# An antibody Fv against an Acinetobacter apis polyketide cyclase / dehydrase

The surface covered by the antibody was mostly helical, with a hydrophobic patch beside a run of polar and charged side chains. It belonged to a polyketide cyclase / dehydrase and lipid transport protein from Acinetobacter apis. All structures and binding outcomes here were computed, and none was tested experimentally.

Target sequence: MGIQAKRLESDVWSRLMIQVLKNLVHHMKKHLFSATINTQVIIDRPCDQVWQHFQSVSSHPHWNHFLHFDRFPTQVDEQISVTLNHHQHTFKMTPQVTQFSEGLLAWKGKLFIHGLFNGYHQFKCQAINKNSTLFTQSEYFSGLLVPLFYRQVIQPTQAHFEQMNHAFKHYLESHH

Starting Fv: VH: QVQLQESGPGLVKPSQTLSLTCTVSAYSNSIIYYWNWIRQHPGKGLEWIGYINALGFTSYNPSLKSRVTISRDTSKNQFSLKLSSVTAADTAVYYCARERAMEGALSWGQGTTLTVSS VL: DIQMTQSPSSLSASVGDRVTITCRASQNVYNDLAWYQQKPGKVPKPLIYSASNLQSGVPSRFSGSGSGTDFTLTISSLQPEDVATYFCHQLSYYGQTFGAGTKLELK

Numbering runs sequentially along each chain, without an antibody numbering scheme. At the outset, the heavy chain covered target F33 and V146 to Y150, the light chain faced target H87 and Q155 to E162, and they met around target R151 and Q152.

## 1. Heavy-chain I32→L + light-chain Y30→I

In the first round, heavy-chain I32 in CDR-H1 lay against target F33 and P147, while light-chain Y30 in CDR-L1 touched target Q158 and E162 and hydrogen-bonded to the latter. The swaps were predicted to impair binding and were dropped.

The leucine kept its predecessor's partners, but the new isoleucine reached only target Q158. Losing the hydroxyl that bonded to the glutamate was the likelier cost, although the swaps were not tested separately.

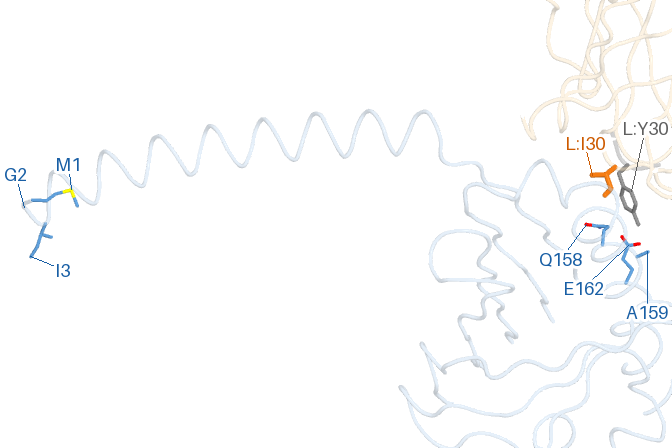
Light-chain Y30→I near target Q158 and E162, with the old side chain gray, the new one orange and target residues blue. These views use one predicted model apiece and draw its polar contacts as dashes; the text goes by what most predictions agree on, which may be fewer bonds.

## 2. Heavy-chain Y34→T + light-chain L91→F

Heavy-chain Y34 in CDR-H1 hydrogen-bonded to the backbone of target P147 and L148. Both it and light-chain L91 in CDR-L3 rested on target R151, and the leucine's backbone bonded to target R151 and Q155. This variant was expected to be a far weaker binder than the starting design.

No reliable complex emerged. Changing side-chain size on both sides of the arginine may have disturbed its seat, but there were no contacts with which to check this.

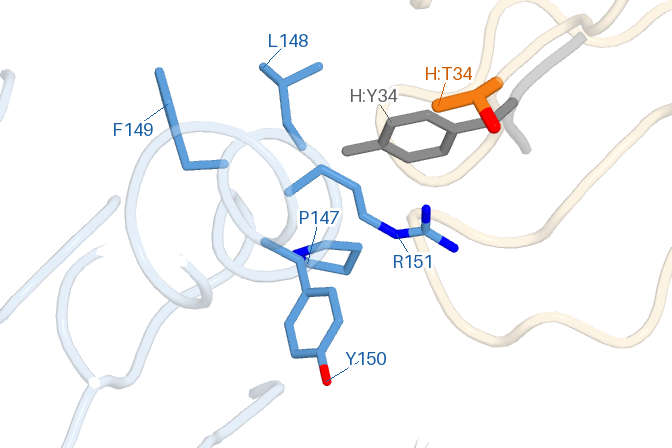
Heavy-chain Y34→T, laid onto the earlier pose, beside target P147, L148 and R151.

## 3. Light-chain Y93→H

Light-chain Y93 in CDR-L3 contacted target H87, Q152 and P156, with hydrogen bonds from its side chain to H87 and from its backbone to Q155. Predicted binding was essentially unchanged, and the tyrosine stayed.

Histidine lay against target Q155 and P156 without those bonds, suggesting that a ring against the helix mattered more than the hydroxyl.

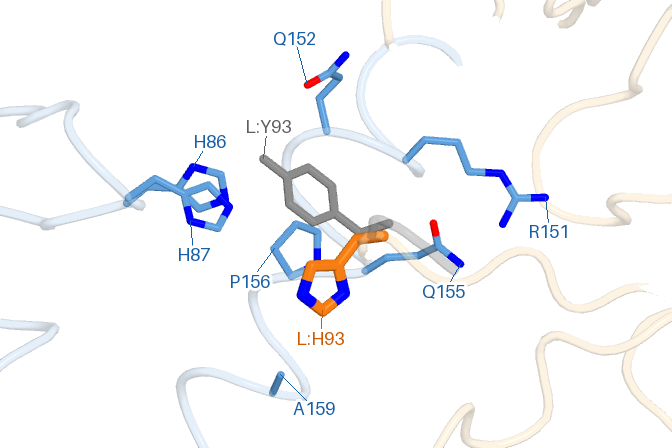
Light-chain Y93→H among target H87, Q155 and P156.

## 4. Heavy-chain M102→L + light-chain L91→Y

Heavy-chain M102 in CDR-H3 nestled against target V146, P147 and Y150, and light-chain L91 bordered target R151 and Q155. The variant was expected to bind about as well as the starting design and was not kept.

In a shifted pose, the new leucine touched only target Y150, and the tyrosine retained just the backbone bonds. Heavy-chain Y51 gained a bond to target Q152 as heavy-chain T58 lost one, so gains and losses may have cancelled.

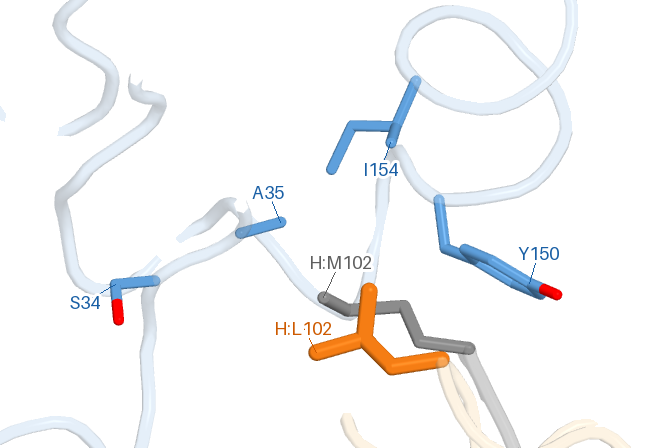
Heavy-chain M102→L near target Y150, with the old binder laid onto the new pose.

## 5. Heavy-chain F57→Y + heavy-chain M102→I

Heavy-chain F57 in CDR-H2 met target F149, while heavy-chain M102 covered target V146, P147 and Y150. Together these swaps were predicted to impair binding severely, and both were discarded.

The variant could not be placed on the target with confidence. An added hydroxyl or a rigid, branched replacement for methionine might each fit a hydrophobic patch poorly, but the cause remained unresolved.

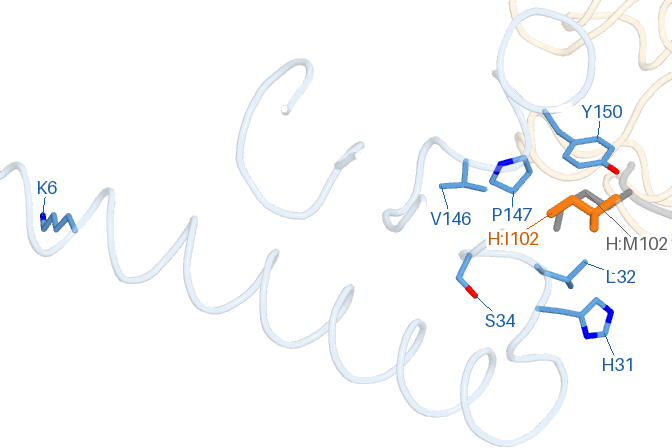
Heavy-chain M102→I beside target V146, P147 and Y150.

## 6. Heavy-chain N53→I + heavy-chain F57→L

In CDR-H2, heavy-chain N53 touched target L148 and heavy-chain F57 touched target F149. The swaps made no appreciable difference to predicted binding, leaving the starting design in place.

Isoleucine kept the contact with target L148, whereas leucine found no lasting partner, and nearby hydrogen bonds rearranged. The aromatic pairing with target F149 appeared dispensable, at least in this combination.

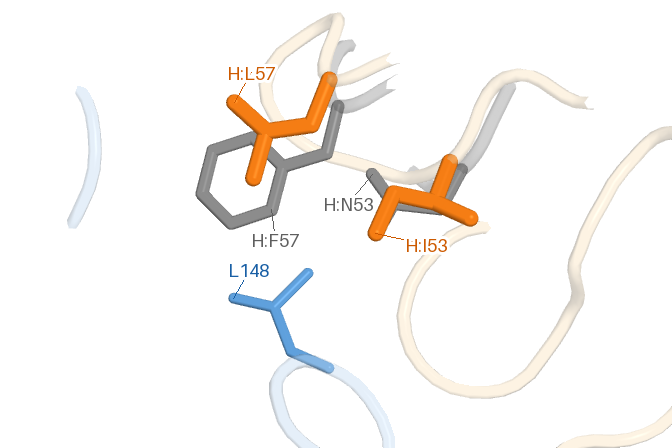
Heavy-chain F57→L + N53→I near target L148, with the old binder laid onto the new pose.

## 7. Heavy-chain S30→T + heavy-chain Y34→N + light-chain Y93→W

Heavy-chain S30 in CDR-H1 had no persistent contact, heavy-chain Y34 engaged target P147, L148 and R151, and light-chain Y93 spanned target H87, Q152, Q155 and P156. The combination was predicted to improve binding and became the best design so far.

The pose moved, and heavy-chain T58 lost its bond to target Q152. Threonine stayed clear of the target and asparagine only grazed R151, while tryptophan covered target H87, Q155 and P156 and kept the backbone bond to Q155. Its broader ring may have helped, though no swap could be credited alone. The bonds made by heavy-chain Y34 were evidently not essential.

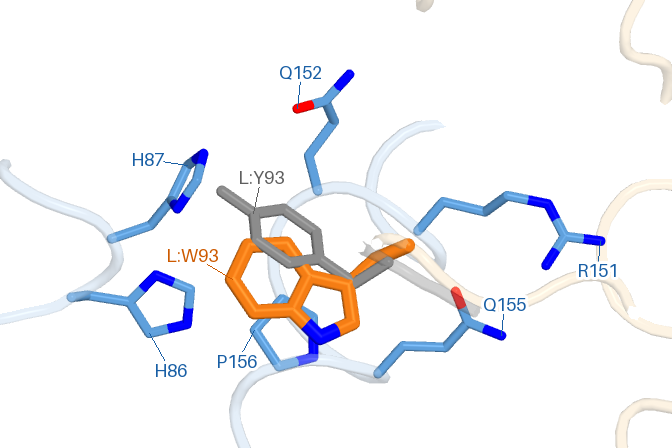
Light-chain Y93→W against target H87, Q155 and P156.

## 8. Heavy-chain M102→W + light-chain N31→D

Heavy-chain M102 still lay on target V146, P147 and Y150, while light-chain N31 in CDR-L1 had no stable partner. The variant was expected to be a weaker binder than the round 7 design and was set aside.

Tryptophan kept the old contacts, added target K30 and A35, and hydrogen-bonded to K30 and the backbone of H31. Aspartate stayed unengaged. These extra contacts did not explain the decline, which might have reflected either the ring's bulk or the added negative charge.

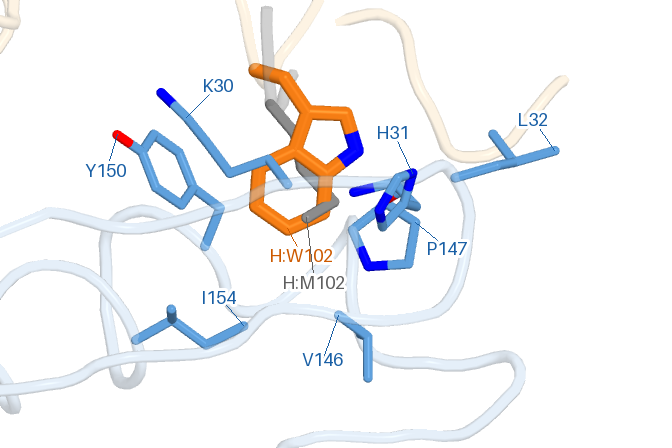
Heavy-chain M102→W among target K30, H31, V146, P147 and Y150.

## 9. Heavy-chain Y51→V + light-chain S50→T

Heavy-chain Y51 in CDR-H2 leaned on target R151, and light-chain S50 in CDR-L2 made no regular contact. Predicted binding fell sharply, so the round 7 design stood.

Neither new residue engaged the target. Light-chain W93 moved onto target R151 and Q152 and lost its backbone bond to Q155, while heavy-chain I31 left target L148. An aromatic face suits arginine's flat, charged end, and removing that support probably unsettled the interface.

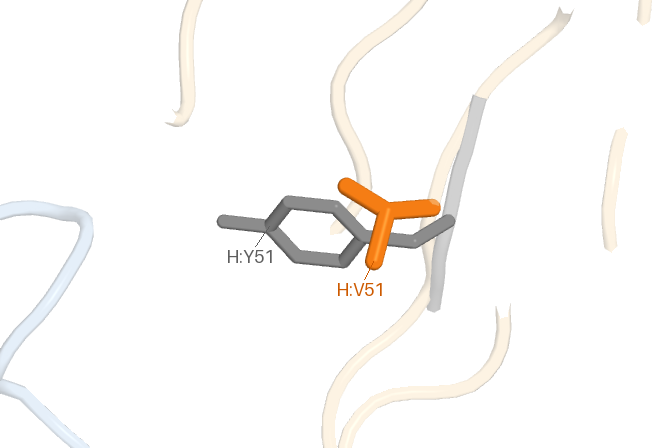
Heavy-chain Y51→V, with the old binder laid onto the new pose and no target residue near enough to draw.

## 10. Light-chain S50→I

Light-chain S50, which lacked a steady target partner, was now swapped alone. The expected binding strength stayed about level, and serine was retained.

Isoleucine was equally unengaged. Tolerance of a branched residue here pointed to heavy-chain Y51→V as the damaging swap in round 9.

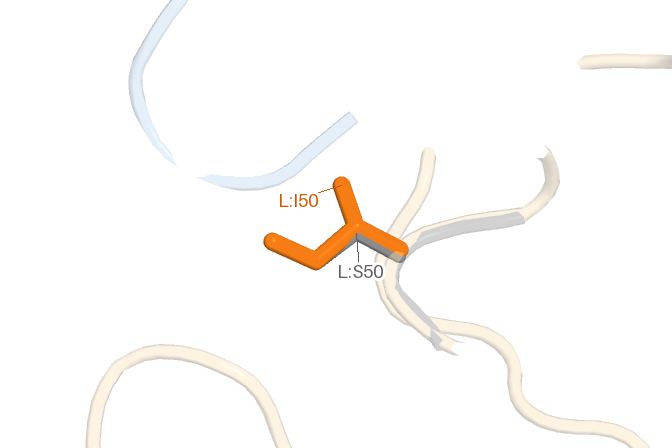
Light-chain S50→I, with the old binder laid onto the new pose and no target residue within drawing range.

## 11. Light-chain L91→W

Light-chain L91 touched target R151 and bonded through its backbone to R151 and Q155. With this single swap, the Fv was expected to be a stronger binder, and it became the best design so far.

Tryptophan preserved those interactions. The pose shifted, bringing heavy-chain L55 onto target F149, although light-chain D32 lost a bond to target Y150 and light-chain W93 its bond to Q155. The indole plausibly offered the arginine a broader surface. Aromatic character alone was not a sufficient explanation, since phenylalanine and tyrosine had brought no gain, albeit alongside other swaps.

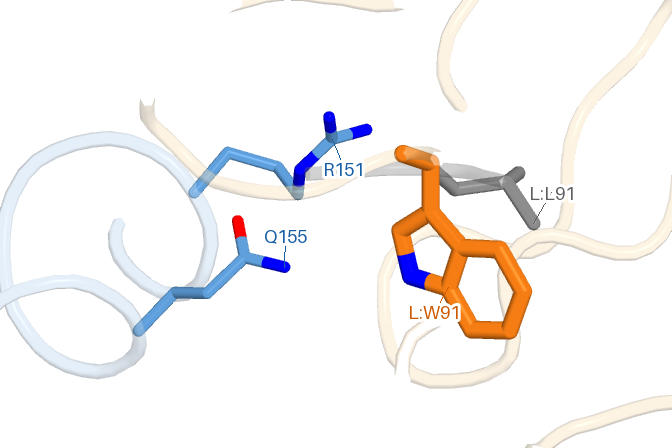
Light-chain L91→W beside target R151 and Q155.

## 12. Heavy-chain S59→V + light-chain N28→Q

Heavy-chain S59 in CDR-H2 brushed target Q152, and light-chain N28 in CDR-L1 was in marginal contact with target E162. The pair was predicted to impair binding relative to the round 11 design and was not adopted.

Valine pressed against target Q152, glutamine made no lasting contact, and heavy-chain L55 lost target F149. A nonpolar branch beside the polar glutamine may have nudged CDR-H2 away from the hydrophobic patch.

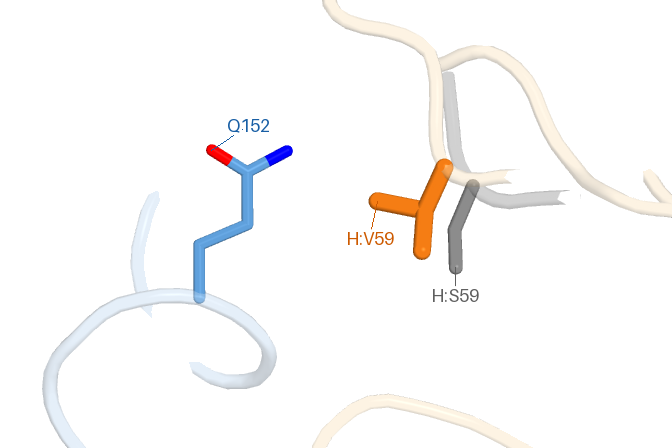
Heavy-chain S59→V next to target Q152.

## 13. Light-chain S92→N

Light-chain S92 in CDR-L3 only skimmed target R151 and Q155. The swap was predicted to leave binding much as it was, and it was not carried forward.

Asparagine made the same glancing contacts, so its amide apparently found nothing useful to bond with.

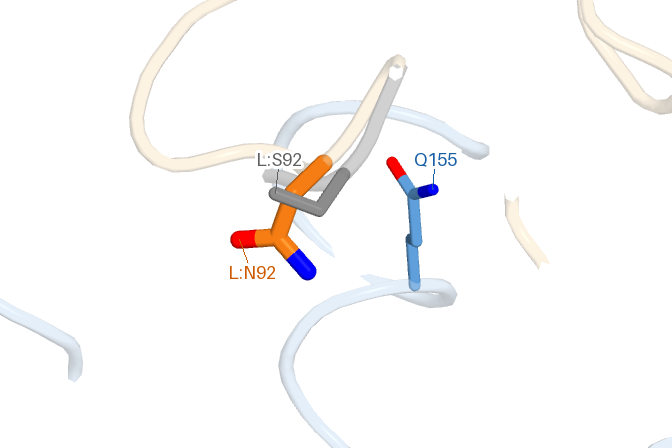
Light-chain S92→N near target Q155.

## 14. Light-chain N31→H

Light-chain N31 had no consistent contact with the target. The histidine variant was expected to bind comparably to the round 11 design, which remained the best design so far.

Histidine also went unpartnered. A shift in pose restored the backbone bond from light-chain W93 to target Q155, which apparently counted for little.

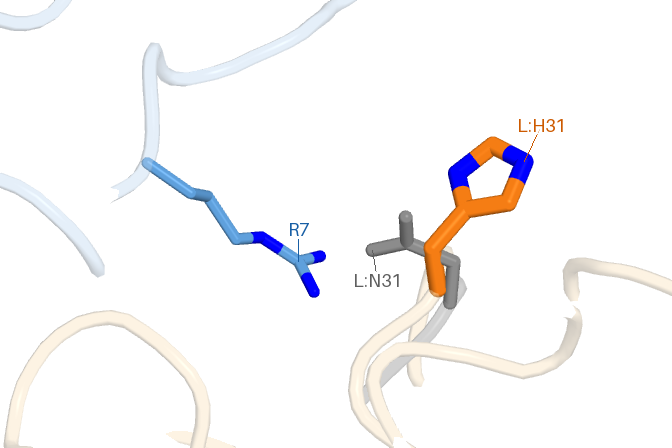
Light-chain N31→H near target R7, with the old binder laid onto the new pose.

## 15. Heavy-chain F57→I + light-chain N31→R

Heavy-chain F57 rested on target F149, while light-chain N31 remained free of the target. These swaps were predicted to improve binding, and both entered the best design so far.

Isoleucine touched target F149 and Q152, whereas the new arginine made no steady contact. As the pose adjusted, the backbone bond to target R151 passed from light-chain W91 to heavy-chain A101. The compact, branched isoleucine may have seated CDR-H2 better than leucine did in round 6, but an indirect contribution from the arginine could not be excluded.

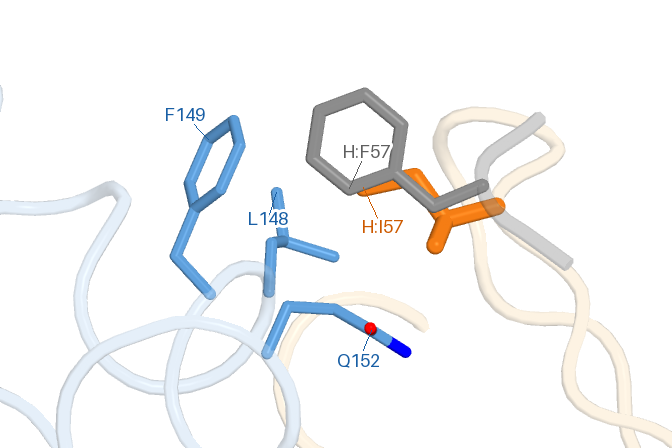
Heavy-chain F57→I beside target L148, F149 and Q152.

## 16. Heavy-chain Y51→K + heavy-chain A54→G + light-chain N28→P

Heavy-chain Y51 supported target R151 and hydrogen-bonded to target Q152. Heavy-chain A54 in CDR-H2 grazed target L148, as light-chain N28 did target E162. The variant was expected to be a much weaker binder than the round 15 design and was rejected.

It yielded no trustworthy pose. Lysine would remove the aromatic support and put a positive charge beside the arginine, in keeping with round 9, although glycine and proline could also have altered their loops.

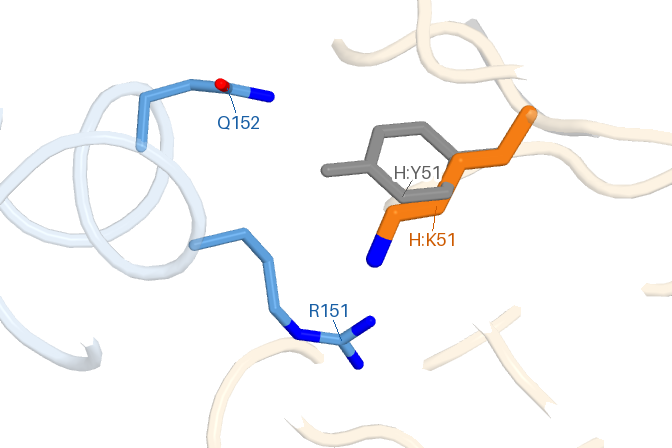
Heavy-chain Y51→K, laid onto the earlier pose, beside target R151 and Q152.

## The final design and what the target favors

The round 15 design was the best overall, carrying heavy-chain S30→T + Y34→N + F57→I and light-chain N31→R + L91→W + Y93→W. Its interface was modelled with confidence, and it was predicted to bind far more strongly than the starting Fv.

Final Fv: VH: QVQLQESGPGLVKPSQTLSLTCTVSAYSNTIIYNWNWIRQHPGKGLEWIGYINALGITSYNPSLKSRVTISRDTSKNQFSLKLSSVTAADTAVYYCARERAMEGALSWGQGTTLTVSS VL: DIQMTQSPSSLSASVGDRVTITCRASQNVYRDLAWYQQKPGKVPKPLIYSASNLQSGVPSRFSGSGSGTDFTLTISSLQPEDVATYFCHQWSWYGQTFGAGTKLELK

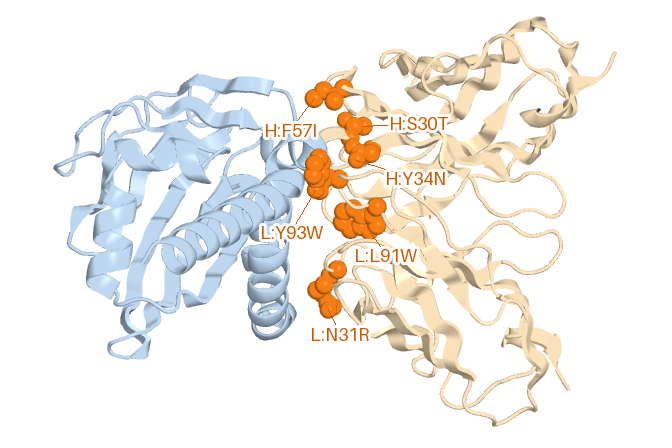
The whole final complex, with the target pale blue, the binder pale orange and side chains that differ from the start as orange spheres.

The predictions favored enclosing target R151 with aromatic side chains at heavy-chain 51 and light-chain 91, and a salt bridge from heavy-chain E99, which was never varied. Tryptophan at light-chain 91 was the only swap shown to help on its own. Along the same helix, the favored design placed a large ring at light-chain 93 over target H87, Q155 and P156, with hydrogen bonds from light-chain D32 to target Q155 and light-chain Y30 to target E162.

On the hydrophobic patch, the preferred arrangement used medium-sized nonpolar residues: heavy-chain I31 and I32 around target F33, heavy-chain L55 and I57 against target F149, and flexible heavy-chain M102 across target L32, V146, P147 and Y150.

The predictions argued most against replacing heavy-chain Y51 with a small or positively charged residue. More tentatively, since these swaps came in pairs, they disfavored an aliphatic residue at light-chain 30, valine at heavy-chain 59, and isoleucine or tryptophan at heavy-chain 102. Lone swaps at light-chain 31, 50 and 92, which had little or no target contact, offered no predicted gain.